The target is a DUF5063 domain-containing protein from Terriglobia.

Target sequence: MEKKEDVWEFEKLEQQLHSFLDEMSELSRKKPNDPVNKFKLKFVNTTLDKLNRLLADYRPFEDFQQFDVDTLPSNSDVVLILAQYIAAGHRFRTDNTAEDDEDNWCWIVRGKTSDLIAGDPDAFKYSSEKNK

Starting minibinder sequence: RRFRRRFRQYVDRFLSPIEQPAFDFLDFIDNNGPSDDDIEFLLRVFRRQFERRFAIFLGFFRRLLRRFRRRRRRR

Co-folded model of the target and the binder:
Amino acid sequence: MEKKEDVWEFEKLEQQLHSFLDEMSELSRKKPNDPVNKFKLKFVNTTLDKLNRLLADYRPFEDFQQFDVDTLPSNSDVVLILAQYIAAGHRFRTDNTAEDDEDNWCWIVRGKTSDLIAGDPDAFKYSSEKNK
Amino acid sequence: RRFRRRFRQYVDRFLSPIEQPAFDFLDFIDNNGPSDDDIEFLLRVFRRQFERRFAIFLGFFRRLLRRFRRRRRRR
Repeated sequence: MEKKEDVWEFEKLEQQLHSFLDEMSELSRKKPNDPVNKFKLKFVNTTLDKLNRLLADYRPFEDFQQFDVDTLPSNSDVVLILAQYIAAGHRFRTDNTAEDDEDNWCWIVRGKTSDLIAGDPDAFKYSSEKNK
Repeated sequence: RRFRRRFRQYVDRFLSPIEQPAFDFLDFIDNNGPSDDDIEFLLRVFRRQFERRFAIFLGFFRRLLRRFRRRRRRR
């Protein structure tokens, strides 16, 4: 991360994507083969566009940038791809945070541990989360 | 003193900036003309985003309290 504004943007985008994925997972459980409509694809594409820039080399796919809104992928295909982005975001957080002297996890900014609190990376693992 | 500072850090990180996600949703709705069903979908996404932030905050708060209790007992 090069600046603290990137940290705030990543945290916002990760929460948006995770929440979108949770709703898509509900739809996919009921109707896995139904196509996702253009509105939902346009919404998530704005999140992915920003997230691809922040993740850089952590992106889960070399050739994927966003969904093609004219092909209307299925609910299950969208869920599969977004789950990979959540996992990539977890790897990015893990590699870009460190514990300070007081057992707080903090973001690394410009190669130095900052005072921006991040939380334990394990608290942000994708999980169906009753499992702890 | 340490507890209060750490508690404030969690509040600032995970609860305080709630306003920006709401404005991002409103801007997207204004620019894209969604159906009523699409609007309901986005409202559920926004609700989950708020619920996730609060659950993360409570988890960190519980861990913070357990750490301070353990430190006091070890003395």

All structures and outcomes here come from computation, with no affinity ever measured.

What does p.Asp24Glu, in the binder's first helix, do to binding?

Prediction: Computed binding is essentially unchanged. Asp24 forms a salt bridge with target Lys12, and the longer glutamate keeps it while adding some packing against the same lysine. Either acid seems to serve, and the starting design stays.

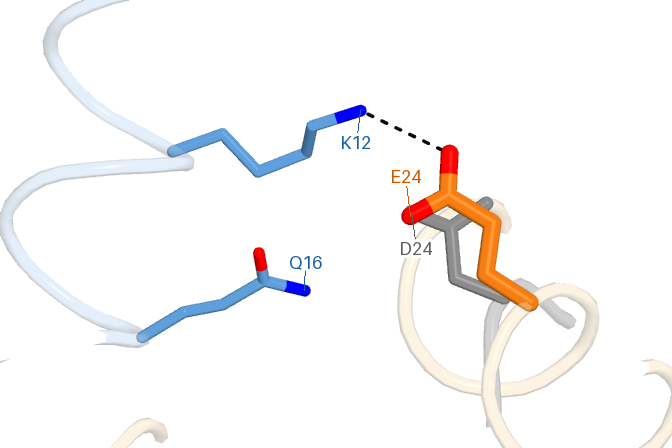
The p.Asp24Glu substitution near target Lys12 and Gln16, with the old side chain gray, the new one orange and target residues blue. Throughout, dashed lines are the polar contacts of just the one model drawn; a bond that most other predictions lack is treated as absent in the text.

How does p.Arg6Gln, early in the first helix, compare with the start?

Prediction: Affinity is expected to stay about level. Arg6 rests against target Asn104, whereas glutamine only grazes that residue and Glu102. Binder Arg67 picks up a contact with target Glu102, possibly offsetting a small loss. The substitution is not kept.

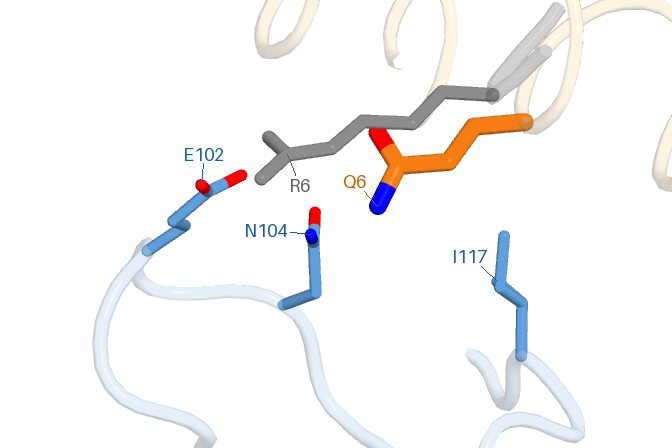
The p.Arg6Gln substitution near target Glu102, Asn104 and Ile117, with the old binder overlaid on the new pose.

What follows from p.Phe28Tyr, which adds a hydroxyl to a ring in the first helix?

Prediction: The mutant is predicted to bind more weakly. Phe28 lies against target Phe39, Lys42 and Phe43, a largely nonpolar surface where a hydroxyl could be crowded or lack a partner. That remains an inference, since the mutant cannot be placed reliably on the target. Phe28 stays.

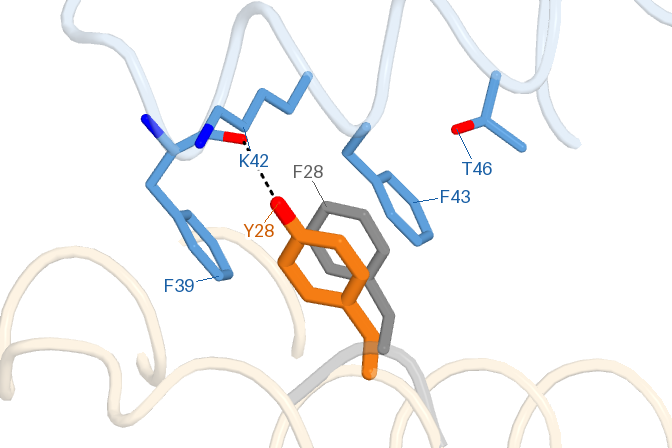
The p.Phe28Tyr substitution beside target Phe39, Lys42, Phe43 and Thr46.

How does p.Gln9Asn/p.Asp24Glu/p.Leu42Val, spanning both helices, fare?

Prediction: Computed binding goes down, and the mutant is set aside. Its pose is uncertain. In the starting design, Gln9 only brushes target Asp115 and Ile117, while Leu42 sits against target Phe39 and Phe43. Since p.Asp24Glu is neutral alone, suspicion falls on the other two, particularly a valine that may be too short for the aromatic patch.

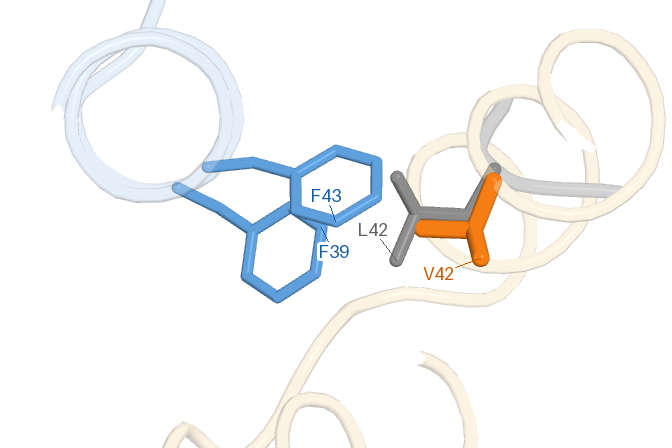
The p.Leu42Val substitution beside target Phe39 and Phe43.

What is the effect of p.Gln9Arg/p.Phe28Ala/p.Phe60Tyr, also spread over both helices?

Prediction: The combination is expected to reduce affinity. No dependable pose emerges. Alanine removes the ring that covers target Phe39 and Phe43, a plausible cost. However, the new charge at binder position 9 and the hydroxyl on Phe60, which contacts target Phe124, could also contribute. None is retained.

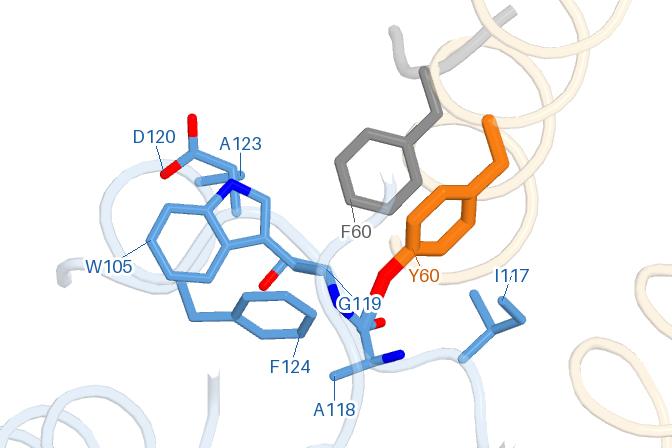
The p.Phe60Tyr substitution near target Trp105, Ile117, Asp120 and Phe124.

What happens with p.Asp38Lys, a charge reversal near the start of the second helix?

Prediction: Computed binding falls sharply. Asp38 hydrogen-bonds to target Asn37, touches Phe39 and pairs with Lys40. A lysine here would face another positive charge and could not accept a hydrogen bond. Repulsion is a likely explanation, though the mutant has no trustworthy pose to confirm it. Asp38 stays.

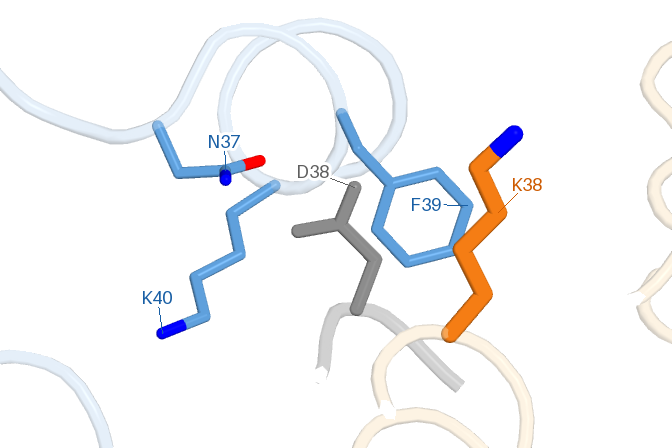
The p.Asp38Lys substitution beside target Asn37, Phe39 and Lys40.

How does p.Asp24Phe/p.Phe41Lys/p.Arg71Ala, with one substitution in the first helix and two in the second, compare?

Prediction: This mutant is predicted to bind far more weakly and is dropped. It cannot be positioned with confidence. Phe41 normally nestles among target Phe20, Glu23, Met24, Leu27 and Lys40, a mostly hydrophobic setting that should suit lysine poorly. Replacing Asp24 also removes the charge partner of target Lys12, while Arg71 has only a marginal contact with target Glu102 to lose. Their individual costs are unresolved.

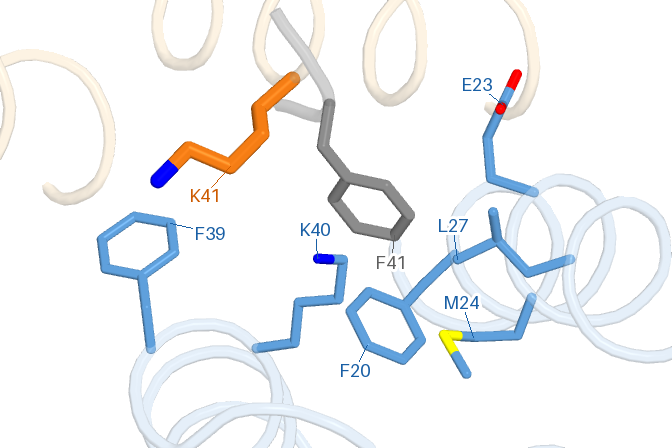
The p.Phe41Lys substitution among target Phe20, Glu23, Met24, Leu27 and Lys40, with the mutant overlaid on the earlier design's pose.

What comes of p.Ser16Phe/p.Pro21Ser/p.Arg67Asn, in the middle of the first helix and late in the second?

Prediction: The combination is expected to enhance affinity greatly, and it becomes the best design so far. Neither Ser16 nor Pro21 has a lasting target contact, but Phe16 now meets target Trp8 and Ser21 hydrogen-bonds to target Gln16. Removing a proline may also steady the helix. Position 67 stays peripheral, grazing target Glu102 instead of Asp103.

Binder Pro17, Gln20 and Asp24 also settle against target Lys12, while Asp38 loses its salt bridge to target Lys40, so that bridge appears dispensable. The first helix seems better seated, but no single substitution can be credited.

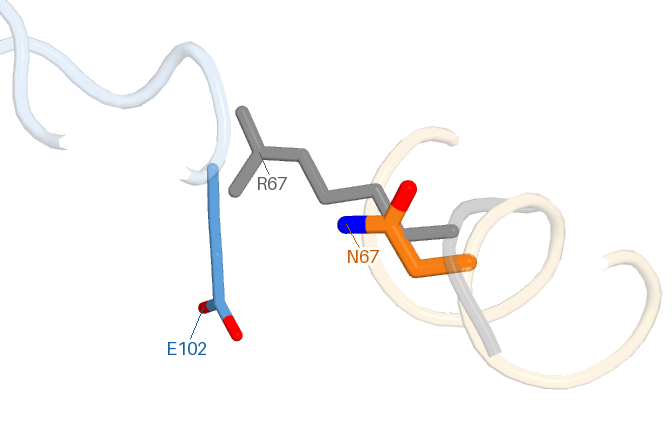
The p.Arg67Asn substitution near target Glu102, with the old binder overlaid on the new pose.

Starting from this design, what does p.Arg52Gln in the second helix do?

Prediction: Computed binding hardly moves. Arg52 hydrogen-bonds to target Gln15 and His18 and forms a salt bridge with Asp22. Glutamine gives these up and leans on target Phe124. New contacts from binder Pro17 to target Trp8, and from binder Gln49 to the target Lys12 backbone, may compensate. Arg52 is retained.

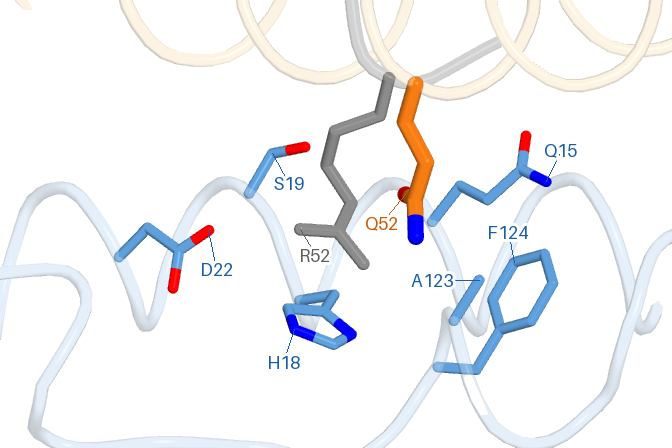
The p.Arg52Gln substitution near target Gln15, His18, Asp22 and Phe124.

Does p.Arg13Val, in the first helix, change the picture?

Prediction: The mutant is predicted to bind about as tightly as the best design so far. Arg13 pairs with target Glu11 and touches Leu116, whereas valine contacts target Ile117. Binder Tyr10 also gains a hydrogen bond to target Asn104. A positive charge thus seems unnecessary at position 13, but valine offers no clear gain and is not adopted.

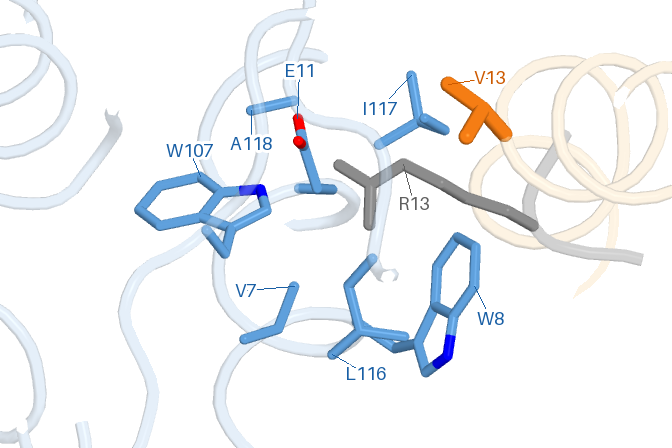
The p.Arg13Val substitution near target Trp8, Glu11, Leu116 and Ile117.

How does p.Gln49Phe, midway along the second helix, fare?

Prediction: The substitution is expected to reduce affinity. Like glutamine, phenylalanine lies against target Gln15 and Gln16 and keeps the backbone hydrogen bond to Ser19. Elsewhere, binder Pro17 and Gln20 leave target Lys12, and Asp24 loses its hydrogen bond to target Gln16. A bulky ring in this polar area may unsettle the neighboring helix. Gln49 stays.

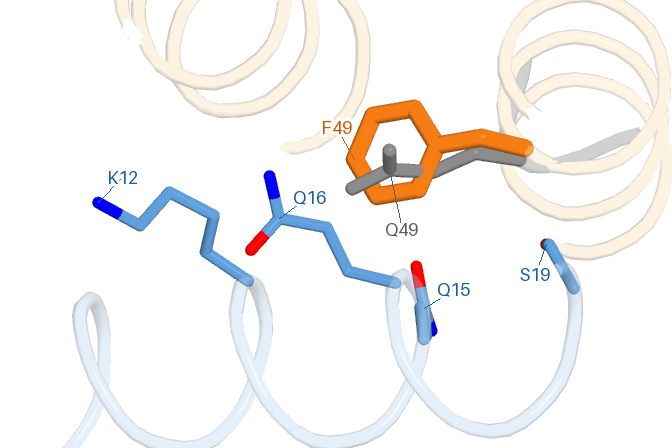
The p.Gln49Phe substitution near target Lys12, Gln15, Gln16 and Ser19.

What is the result of p.Arg13Leu in the first helix?

Prediction: Computed binding goes up, making this the best design so far. Leucine trades the salt bridge with target Glu11 for packing against that residue. Binder Gln9 now hydrogen-bonds to the target Asp115 backbone and rests on Ile117, and Tyr10 bonds to target Asn104, although Arg52 loses its bridge to target Asp22. Since valine gives no gain, hydrophobicity alone seems insufficient. Leucine's longer reach and greater liking for helices may matter.

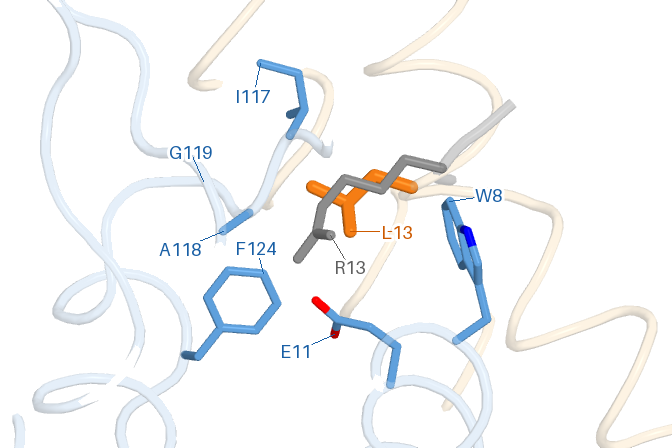
The p.Arg13Leu substitution near target Trp8, Glu11, Ile117 and Phe124, with the old binder overlaid on the new pose.

With Leu13 in place, what does p.Gln49Leu do?

Prediction: This mutant is predicted to bind more weakly and is not kept. Leucine preserves the contacts with target Gln15 and Ser19 and also touches Gln16. However, binder Pro17 and Arg53 lose contacts with target Glu11, and Phe28 leaves target Thr46. With phenylalanine also unfavorable, position 49 seems to prefer a polar side chain among these polar neighbors.

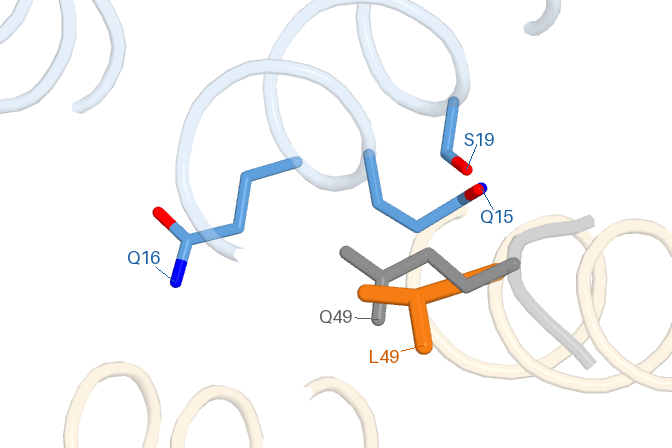
The p.Gln49Leu substitution beside target Gln15, Gln16 and Ser19.

What follows from p.Asp12Ser/p.Leu42Met/p.Arg44Leu, which touches both helices?

Prediction: Computed binding goes down. Position 12 still only skims target Trp8, and methionine covers target Phe39 and Phe43 as leucine does. Leu44 stays against target Glu23 but cannot make arginine's salt bridge. That is the most evident chemical loss, though it is not isolated, and binder Phe28 and Arg53 also slip off target Thr46 and Phe124, respectively. The mutant is discarded.

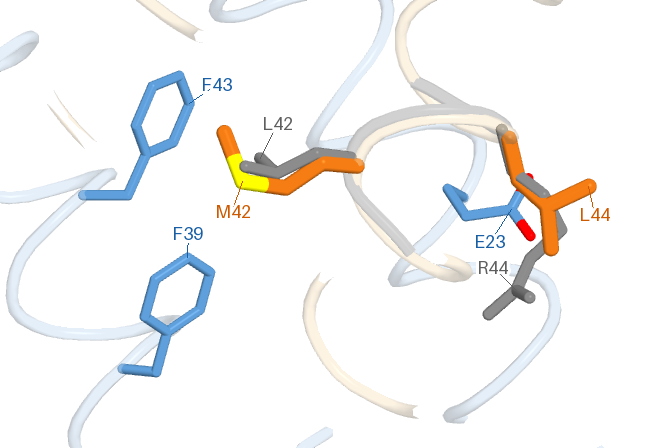
The p.Leu42Met/p.Arg44Leu substitutions beside target Glu23, Phe39 and Phe43.

How does p.Asp12Glu/p.Arg47Glu/p.Phe60Arg, with two substitutions in the second helix, compare?

Prediction: A large drop in affinity is expected, so none is carried forward. Neither new glutamate holds a target contact. Phe60 has none in the best design so far, whereas Arg60 reaches target Ile117 and the Ala118 backbone. Meanwhile, binder Arg53 loses its polar links to target Glu11, Glu14 and Gln15. The new contacts may come at the expense of that network, but the responsible substitution is unclear.

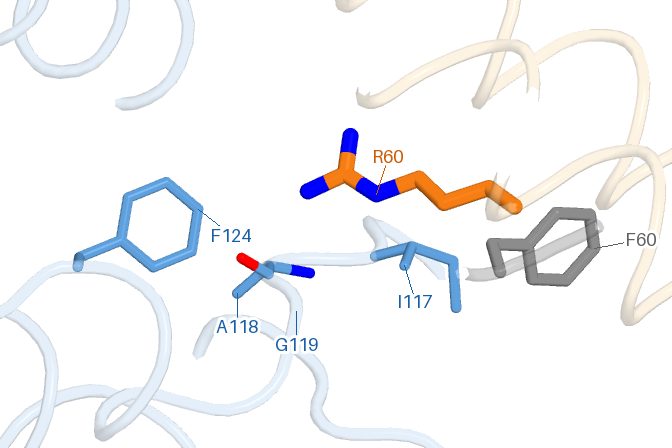
The p.Phe60Arg substitution near target Ile117, Ala118, Gly119 and Phe124.

What is the effect of p.Leu13Pro/p.Phe28Asn/p.Phe41Val, across both helices?

Prediction: The mutant is predicted to bind much more weakly and is rejected. Pro13 leaves target Glu11, only grazes Ile117 and may distort the helix. Asn28 still meets target Phe39 and Phe43 but misses Lys42 and Thr46. Val41 keeps target Glu23 and Lys40 yet no longer reaches the hydrophobic Phe20, Met24 and Leu27. Each could plausibly contribute.

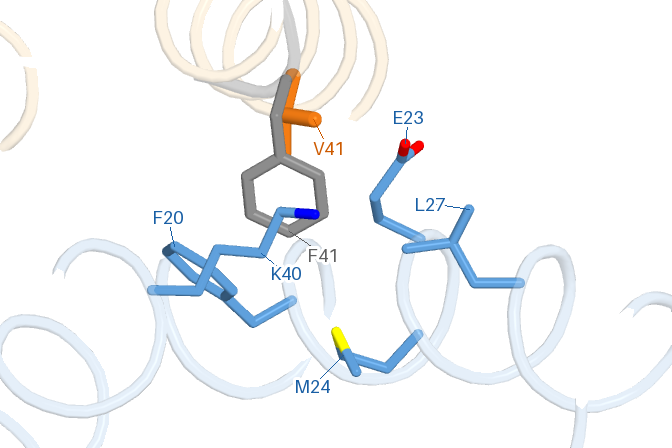
The p.Phe41Val substitution among target Phe20, Glu23, Met24, Leu27 and Lys40.

What happens with p.Gln9Trp, in the first helix?

Prediction: Computed binding drops steeply. Tryptophan lies against target Asp115 and Ile117 but loses glutamine's hydrogen bond to the Asp115 backbone. Farther away, binder Arg53 lets go of the target Glu11 backbone, Glu14 and Phe124. The large ring may shift how the helix pair sits, at a cost its own packing cannot repay. Gln9 stays.

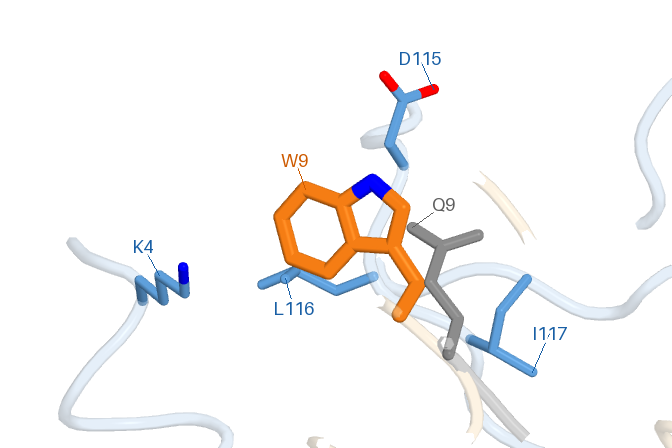
The p.Gln9Trp substitution near target Lys4, Asp115, Leu116 and Ile117.

How does p.Tyr10Leu/p.Asp12Glu/p.Leu42Val, involving both helices, fare?

Prediction: These substitutions are expected to reduce affinity markedly and are not kept. Leu10 still touches target Ile117 but lacks tyrosine's hydrogen bond to Asn104, and Glu12 makes no lasting contact. Val42 still meets target Phe39 and Phe43, while neighboring Phe41 loses target Phe20. Binder Arg53 again loses links to target Glu11 and Glu14. Both mutants containing Val42 fare worse, but neither isolates it.

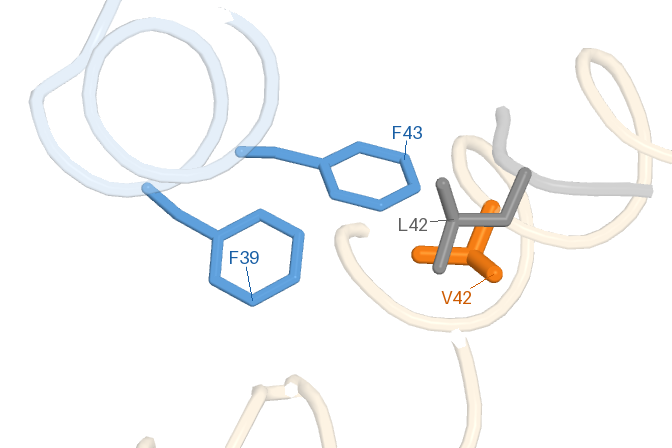
The p.Leu42Val substitution next to target Phe39 and Phe43.

The best design overall carries p.Arg13Leu/p.Ser16Phe/p.Pro21Ser/p.Arg67Asn. It is predicted to bind far more tightly than the start, with a confidently modelled interface.

Final sequence: RRFRRRFRQYVDLFLFPIEQSAFDFLDFIDNNGPSDDDIEFLLRVFRRQFERRFAIFLGFFRRLLRNFRRRRRRR

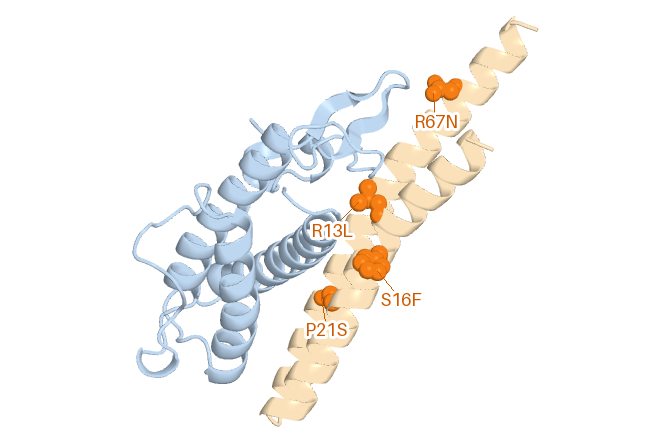
The whole final complex, with the target pale blue, the binder pale orange and side chains that differ from the start as orange spheres.

For this target, the predictions favor a hydrophobic center with polar contacts around it. Binder Phe25, Phe28 and Leu42 cover the patch formed by target Phe39 and Phe43, while Phe41 reaches target Phe20, Met24 and Leu27. Mutants with smaller or more polar residues at 28, 41 or 42 all have lower computed binding, although only p.Phe28Tyr is tested alone.

Along the first helix, the predictions favor Gln9 and Tyr10 for hydrogen bonds to target Asp115 and Asn104, leucine at 13, and an acid at 24 facing target Lys12. Phe16 against target Trp8 and Ser21 beside target Gln16 are favored as part of a group with Asn67. In the second helix, they favor Asp38 near target Asn37, Arg44 and Arg48 opposite target Glu23, and a polar Gln49. Arg53 is never substituted, but its links to target Glu11, Glu14 and Gln15 are repeatedly disrupted in mutants predicted to bind more weakly. Positions 6 and 52 tolerate glutamine.

The predictions argue against lysine at 38, tryptophan at 9, hydrophobic replacements at 49, and new contacts gained at the expense of the polar network around binder Arg53.